A protein surface that mixes charged and oily patches poses a double problem. A binder must cover the nonpolar groups, yet give any charge it strips of water a suitable partner. The target here, a helix-turn-helix transcriptional regulator from Alphaproteobacteria, has such a surface, with arginines and glutamates lying among leucine, tyrosine and proline side chains.

The target sequence is: MTGSIKKHASQCLVAHGLDIFGDRWTLLVLRDMILYGKRRYGEFLEAEEAIATNVLADRLKRLAAEGLVTVSKDPDNRRSNIYTLTDKGLSLMPVIFEIMKWSAQYCDLNERRRKLIARLTAEPDTVMAEIRAREAANENPAETAARLHLLPR

The starting minibinder, 66 residues long, is: PDAVFDFLEDLPPDERRAFYRLAAADPAEARRIWREREARRHGEPAANYSPNTFLYHVIFYYRYLD

Predicted complex (target, then binder):
Amino acid sequence: MTGSIKKHASQCLVAHGLDIFGDRWTLLVLRDMILYGKRRYGEFLEAEEAIATNVLADRLKRLAAEGLVTVSKDPDNRRSNIYTLTDKGLSLMPVIFEIMKWSAQYCDLNERRRKLIARLTAEPDTVMAEIRAREAANENPAETAARLHLLPR
Amino acid sequence: PDAVFDFLEDLPPDERRAFYRLAAADPAEARRIWREREARRHGEPAANYSPNTFLYHVIFYYRYLD
Repeated sequence: MTGSIKKHASQCLVAHGLDIFGDRWTLLVLRDMILYGKRRYGEFLEAEEAIATNVLADRLKRLAAEGLVTVSKDPDNRRSNIYTLTDKGLSLMPVIFEIMKWSAQYCDLNERRRKLIARLTAEPDTVMAEIRAREAANENPAETAARLHLLPR
Repeated sequence: PDAVFDFLEDLPPDERRAFYRLAAADPAEARRIWREREARRHGEPAANYSPNTFLYHVIFYYRYLD
């Protein structure tokens, strides 16, 4: 593995951002928190990219140290943690969305990807407001389903 | 989570709506049904998502892809 991922402490804002979140695994954990609402260590391990346990533990610790998440005890299992995005962490939603939009310009889009990108392009503030509401309420997925009226017509 | 999305997309609209209701009320049972049908279709076990993660994927499909 190459040495430091960090750049020199410089006035370059790109390098500063990369020092915090410029890592494949950090971005994929943020993706899962933002897009799916994942909050538990075991939930992050279920991602198809198959993050290693020691890497995941390290990245969650870094996210907490940088103030992007807070850590609390799981009310259903006090031996486990809940990771919750802070306002600072939620401010990275546009970064995740712009990665998706950029990728969509250069990959084959199936109908699903096309619908998703169209939604993010047409209603970004609505999408972000929904994610902020879910996080502010500390919802589990059943609570999110109820709030979104995930019931048949 | 394309396997979950494929499953939902293949359901007729009335069945998909009923499945959303089941998934919200009983994610473990909804997950069991999905896994059983995927295993039969492909001859190997479907992804072993926890019930919560399965429901996250159903919500994502409902919200953004349906």

Nothing here is measured experimentally; all structures and binding effects are computational predictions.

The binder makes most of its contacts through its fourth helix. There Tyr56 lies against target Tyr36, Gly37, Lys38, Glu43 and Pro141, while Phe60 rests on target Leu35, Tyr36 and Leu116. From the binder's first helix, Asp2, Asp6 and Glu9 form salt bridges with target Arg112, and its second helix touches the target's tail around Leu150. Each design below is made from, and compared with, the best one so far, called the baseline. Every design combines substitutions, so explanations that single out a residue are inferences.

The predicted change in binding for Asn52Glu with Tyr56Arg is an increase. Both lie in the fourth helix. Glu52 keeps the asparagine's contact with target Pro141 and adds a salt bridge to target Arg40. Arg56 preserves the tyrosine's packing and its hydrogen bond to the backbone of target Gly37, and turns a hydrogen bond with target Glu43 into a salt bridge. Each new charge also has a like charge nearby, but the attractions appear to prevail. This design becomes the baseline.

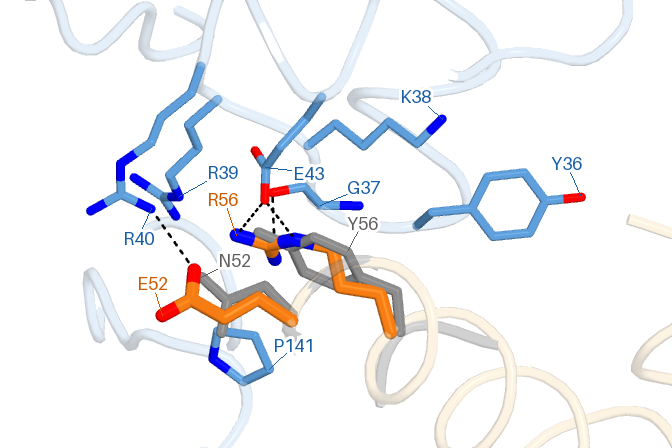
Asn52Glu and Tyr56Arg beside target Arg40, Glu43 and Pro141, with old side chains gray, new ones orange and target residues blue. Each close-up shows one of several predicted models, with close polar atoms joined by dashes; the text goes by what most predictions agree on, which may be fewer bonds.

The Glu9Trp, Ser50Tyr variant's predicted affinity falls sharply. Trp9 lies against target Arg112 but cannot replace the glutamate's salt bridge, and binder Asp2 loses its bridge there too. In the loop before the fourth helix, Tyr50 trades the serine's hydrogen bonds to target Glu46 for contacts with target Arg40 and Glu43. Aromatic bulk seems a poor exchange for these polar pairings.

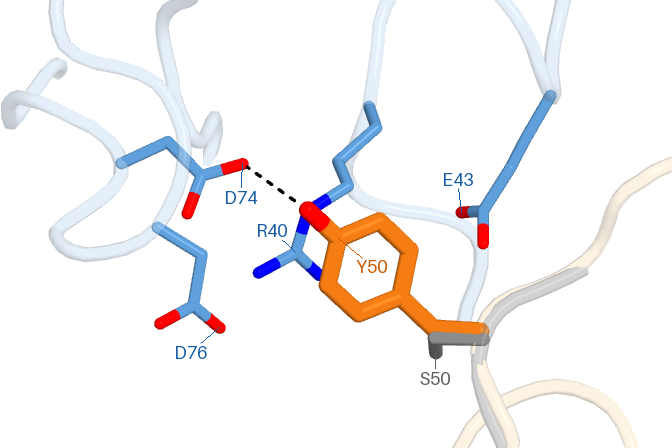
Ser50Tyr near target Arg40 and Glu43, with the old binder laid onto the new pose.

After Arg56Trp and Tyr64Glu, the binder is predicted to bind far more loosely. Trp56 reaches target Arg134, Asn140 and Thr144 but gives up the salt bridge to target Glu43. Further along the helix, Glu64 pairs with target Arg119 in place of the tyrosine's contacts with target Val127 and Glu130. The new contacts apparently do not repay those lost.

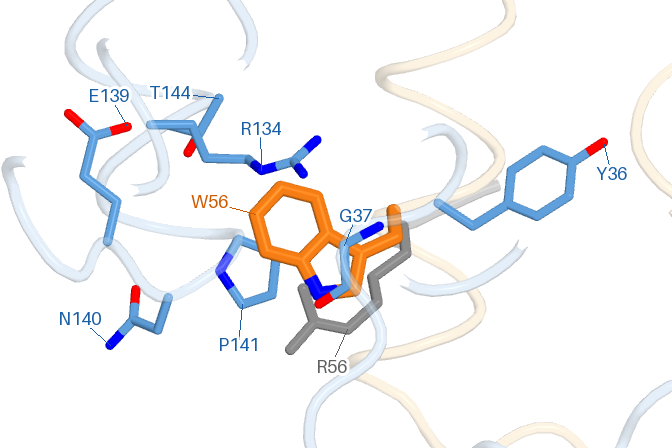
Arg56Trp among target Tyr36, Arg134, Asn140 and Pro141.

The Asp6Glu, Tyr64Gly variant is expected to lose much of its affinity. Although Glu6 keeps the charge, the longer side chain no longer holds target Arg112. Gly64 has nothing to place against target Val127 or Glu130, and glycine also tends to weaken a helix.

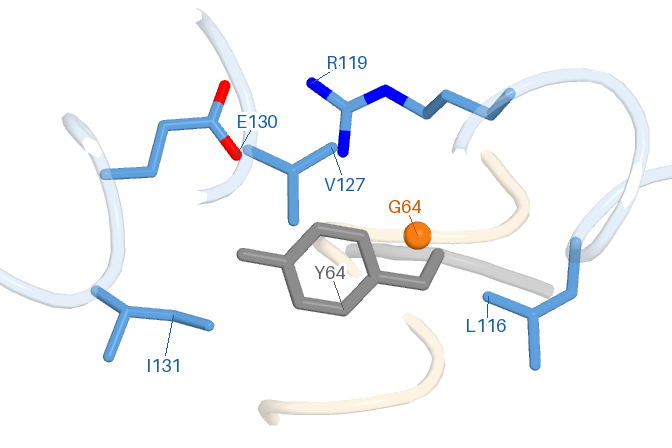
Tyr64Gly opposite target Leu116, Val127 and Glu130.

For Arg21Leu, Ala24Thr and Ala47Arg, the computed change in binding is essentially none. In the second helix, Leu21 only grazes the target, as the arginine does, and Thr24 settles against target Ala145. Arg47, in a loop, gains contact with target Glu48. These peripheral additions seem to matter little and are not carried forward.

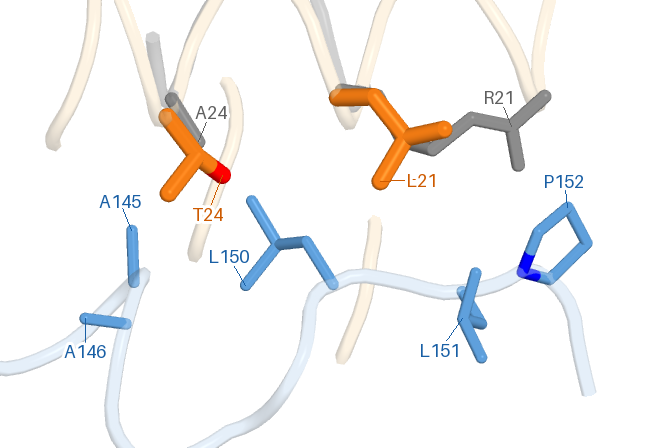
Arg21Leu and Ala24Thr near target Ala145, Leu150 and Leu151.

The Glu9Ser, Phe60Ala variant's modelled affinity drops steeply. No reliable bound arrangement emerges, so its contacts are unknown. Chemically, it lacks both a charge that pairs with target Arg112 and the ring that covers target Leu35, Tyr36 and Leu116, and either loss could be responsible.

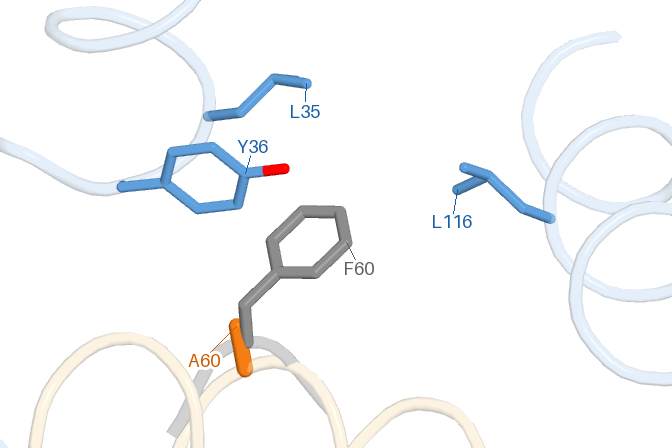
Phe60Ala laid onto the earlier design's pose, beside target Leu35, Tyr36 and Leu116.

After Ala24Ile and Ala25Leu, the binder is predicted to bind about as before. Where the alanines make little or no contact, Ile24 meets target Ala145, Leu150 and Leu151, and Leu25 also reaches the last of these. Binder Ile59 meanwhile loses target Thr144. More nonpolar surface on the second helix brings no evident net benefit, and the baseline stands.

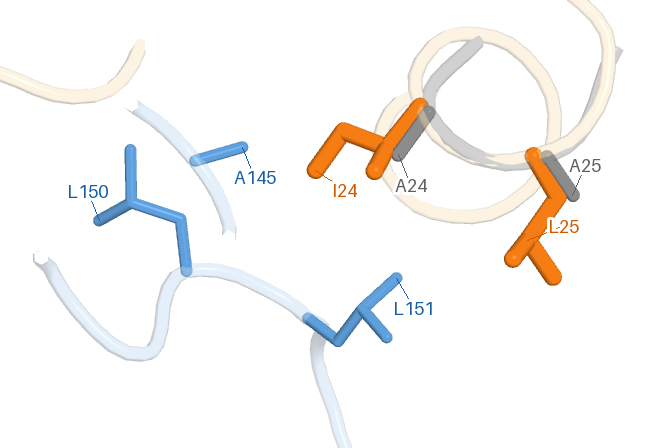
Ala24Ile and Ala25Leu alongside target Ala145, Leu150 and Leu151.

The Arg56His, Phe60Ile variant is expected to suffer a large loss of affinity. Its placement on the target is uncertain, leaving only general chemistry as a guide. Histidine, shorter than arginine and mostly neutral, is a poorer partner for target Glu43, and branched isoleucine cannot reproduce the flat face of phenylalanine.

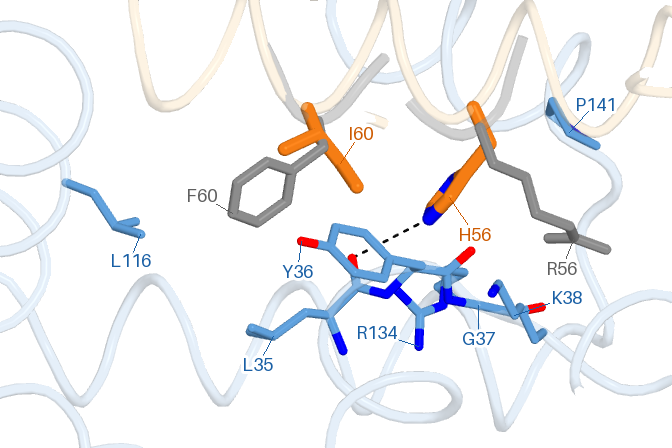
Arg56His and Phe60Ile with target Leu35, Tyr36, Leu116 and Pro141.

The predicted effect of Arg56Thr, Ile59His and Arg63Tyr on binding is a large decrease. Thr56 retains only target Tyr36 and Lys38, and His59 keeps target Pro141 while losing Thr144 and Ala145. Tyr63 hydrogen-bonds to target Arg119 and Glu130 but gives up the salt bridge to the latter. Binder Glu52 also loses its bridge to target Arg40, so poorer charge pairing and thinner packing may both contribute.

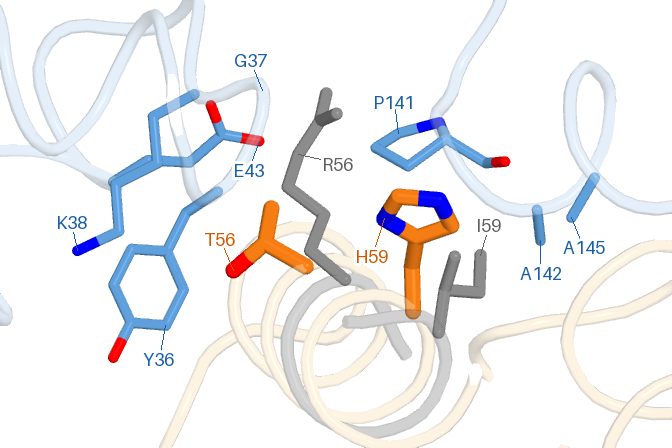
Arg56Thr and Ile59His near target Tyr36, Lys38, Glu43 and Pro141.

The Glu9Tyr, Phe60Met, Asp66Gln variant's computed affinity decreases greatly, and its position on the target cannot be trusted. In the baseline, terminal Asp66 only brushes target Lys115. Suspicion therefore falls more on removing the acid facing target Arg112, or on replacing the Phe60 ring with a flexible chain.

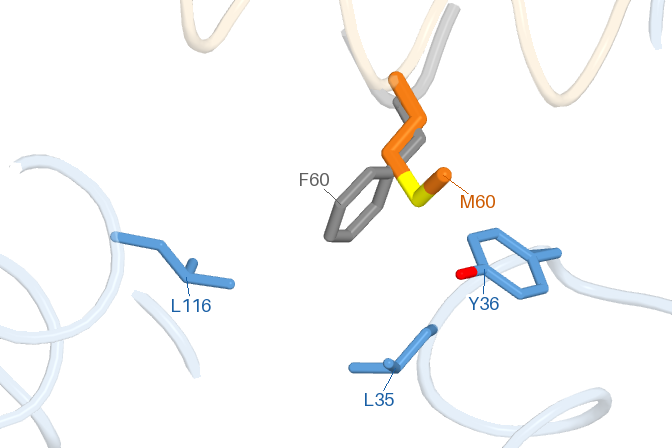
Phe60Met superimposed on the earlier design's pose, with target Leu35, Tyr36 and Leu116.

After Glu9Gln, His57Trp and Asp66Tyr, binding is predicted to be much looser. Trp57 adds target Lys38 to the histidine's contact with target Tyr36, and Tyr66 reaches target Pro152 and Arg153. However, neutral Gln9 cannot form the salt bridge to target Arg112, and binder Pro1 and Arg56 lose their packing on target Tyr36. The missing charge, or crowding by the large indole ring, could outweigh the gains.

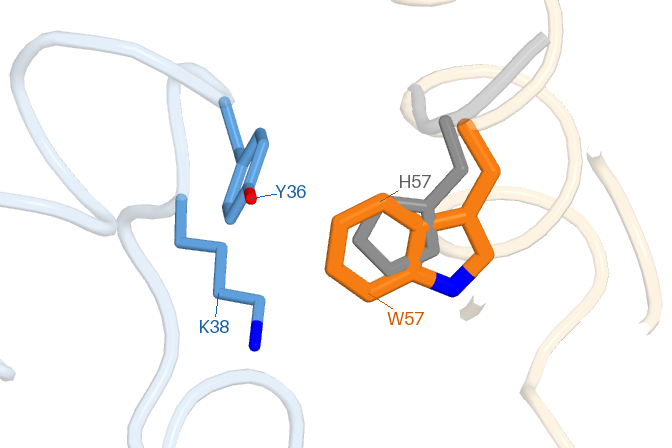
His57Trp beside target Tyr36 and Lys38.

The Phe5Ala, Tyr20His, Asn48Glu variant is expected to lose affinity heavily. Ala5 still touches target Arg112, His20 loses a faint contact with target Leu150, and Glu48 merely skims target Glu46, like the asparagine. Binder Pro1 leaves target Tyr36. These modest changes do not readily explain so large an effect, although the two rings may help support the binder's own fold.

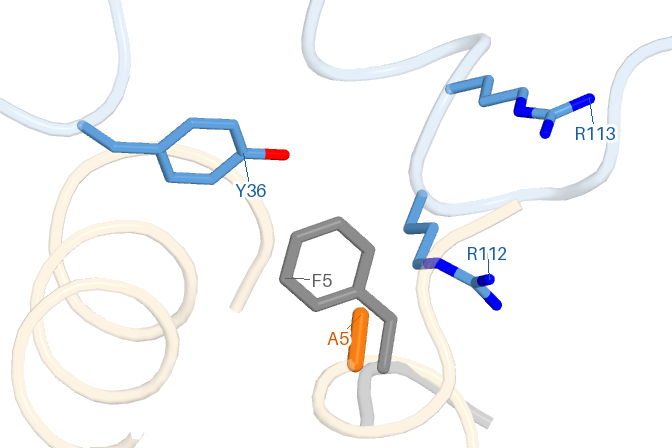
Phe5Ala near target Tyr36, Arg112 and Arg113.

For Glu52Asp, Thr53Ile and Phe60Val, the modelled change in binding is a steep decrease. The shorter Asp52 loses the bridge to target Arg40, and Ile53 lacks the hydroxyl that bonds to target Glu46. Val60 keeps target Tyr36 but reaches neither of the target leucines under the original ring. Each substitution removes something, so the cost may be shared.

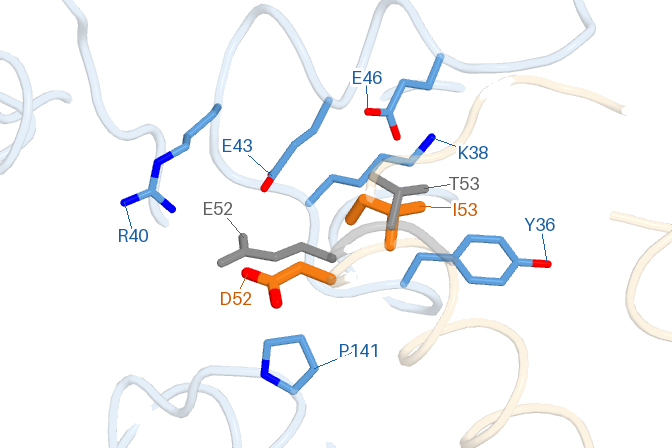
Glu52Asp and Thr53Ile facing target Arg40, Glu43 and Glu46.

The Asp6Thr, Arg56Ala, Arg63Pro variant's predicted affinity is far lower, and there is no dependable structure to inspect. The substitutions remove charges that pair with target Arg112, Glu43 and Glu130, respectively. Proline, lacking a backbone amide hydrogen, may also distort the fourth helix.

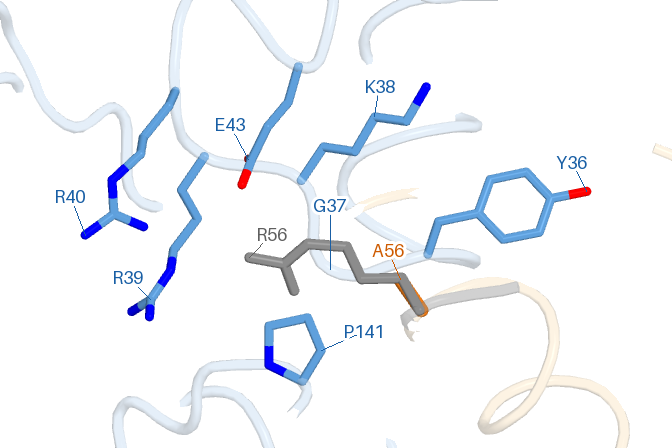
Arg56Ala with target Tyr36, Gly37, Lys38 and Glu43.

After Tyr49Arg, Ile59Trp and Arg63Leu, the binder is predicted to bind more loosely. In the loop, Arg49 loses the tyrosine's hydrogen bond to target Glu48 and most of its contact with target Glu46. Trp59 extends the isoleucine's packing to target Leu148 and Leu150. Leu63 drops the salt bridge to target Glu130, and binder Asp2 loses those to target Arg112 and Arg113. Broader packing apparently fails to offset the polar losses.

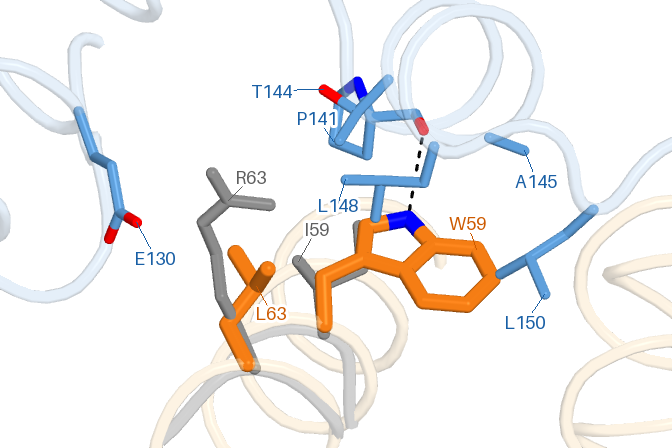
Ile59Trp and Arg63Leu near target Glu130, Pro141, Leu148 and Leu150.

The Arg56Glu, Arg63Leu variant is expected to lose affinity. Glu56 places a negative charge beside target Glu43 and retains packing only with target Pro141, while Leu63 touches only target Leu148. Repulsion is a plausible cause, though the contacts do not explain why this design suffers less than those with neutral replacements for Arg56.

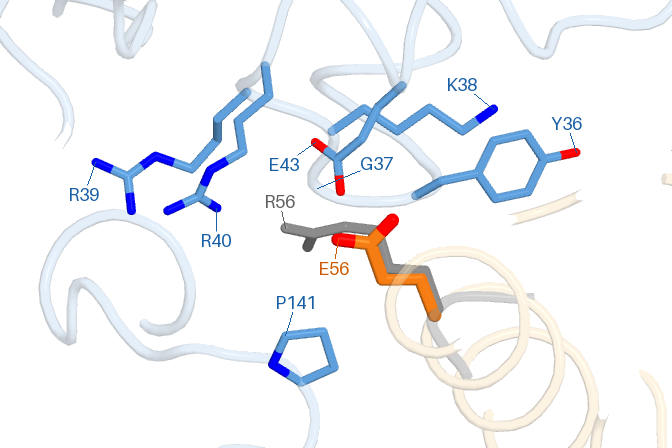
Arg56Glu beside target Arg40, Glu43 and Pro141.

The computed change in binding for Arg56Lys, Phe60Ser and Tyr61Gln is a large decrease. Lys56 preserves the salt bridge to target Glu43, but Ser60 scarcely reaches target Leu35 and Tyr36, and Gln61 largely gives up the tyrosine's contact with target Arg112. The binder shifts, and its Glu52 and Ile59 leave target Pro141. A positive charge at position 56 seems insufficient once the nearby rings are gone.

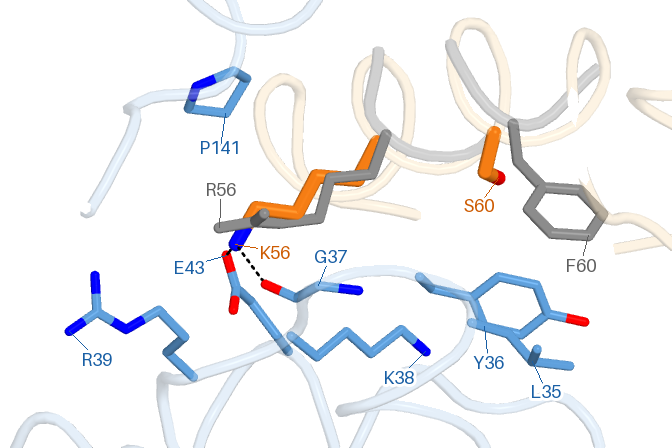
Arg56Lys and Phe60Ser with target Leu35, Tyr36, Gly37 and Glu43.

The Glu9Asp, His57Tyr, Arg63Leu variant's predicted affinity increases. Asp9 maintains the salt bridge to target Arg112. Tyr57 keeps the histidine's contact with target Tyr36 and adds packing and a hydrogen bond to target Lys38. Leu63 gives up the salt bridge to target Glu130 yet still lies against it and target Leu148, with its backbone bond to target Arg119 intact. The tyrosine's new bond is an attractive explanation, since tryptophan there makes none, but its effect is not isolated. All three substitutions enter the baseline.

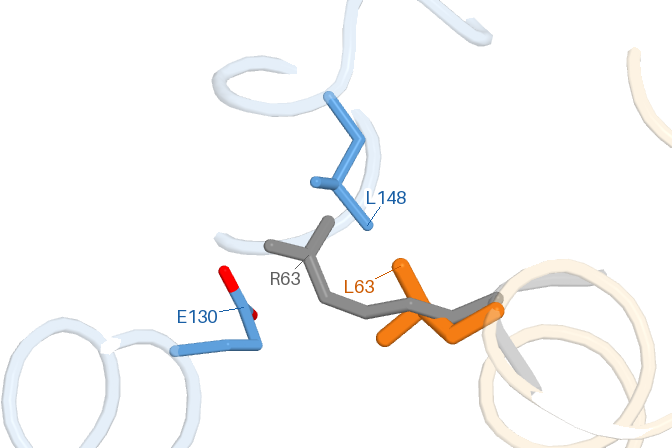
Arg63Leu beside target Glu130 and Leu148.

After Glu52Asn, Arg56Phe and Tyr64Phe, the binder is predicted to bind far more loosely than this new baseline. Asn52 loses the salt bridge to target Arg40. Phe56 covers much the same surface as arginine but forms neither the bridge to target Glu43 nor the hydrogen bonds to the target backbone. Phe64 stays on target Val127, exchanging target Leu116 for Arg119 and Glu130. The result suggests that packing alone cannot replace the paired charges.

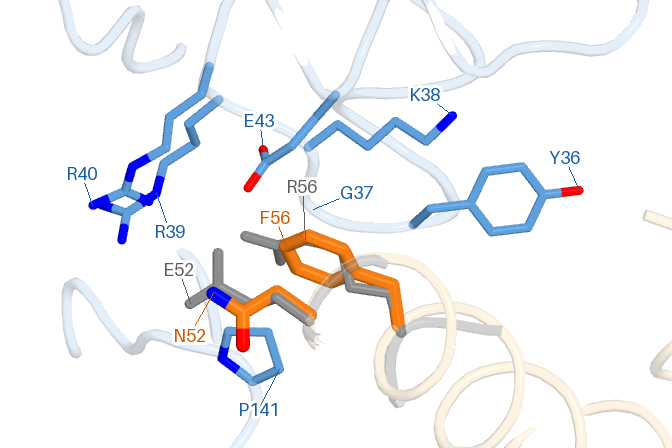
Glu52Asn and Arg56Phe near target Gly37, Arg40, Glu43 and Pro141.

The best design overall thus carries Glu9Asp, Asn52Glu, Tyr56Arg, His57Tyr and Arg63Leu. It is predicted to bind far better than the starting minibinder, and its interface is modelled with confidence.

Its sequence is: PDAVFDFLDDLPPDERRAFYRLAAADPAEARRIWREREARRHGEPAANYSPETFLRYVIFYYLYLD

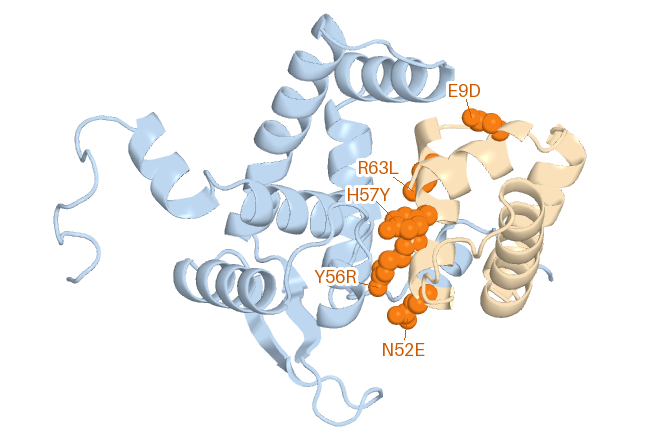
The whole final complex, with the target pale blue, the binder pale orange and side chains that differ from the start as orange spheres.

For this target, the predictions favor a helix that combines nonpolar packing with matched charges. Binder Phe60 covers target Leu35, Tyr36 and Leu116, and every design replacing it fares far worse, though always alongside other substitutions. Binder Ile59 and Tyr64 extend the packing, Tyr57 offers a ring and a hydrogen bond to target Lys38, and position 63 can accept leucine. Glutamate at binder position 52 and arginine at 56 complement target Arg40 and Glu43. Around this core, the favored designs keep small hydroxyl side chains at 50 and 53 for target Glu46, and acids at 2, 6 and 9 for target Arg112, with aspartate at 6 and either acid at 9.

The predictions argue against neutralizing those charges, removing the rings at binder positions 5, 60 or 64, or putting glycine or proline into the fourth helix. They show no clear reward for added bulk on the second helix, and generally favor keeping a well-matched polar partner over a larger side chain that merely touches more of the target.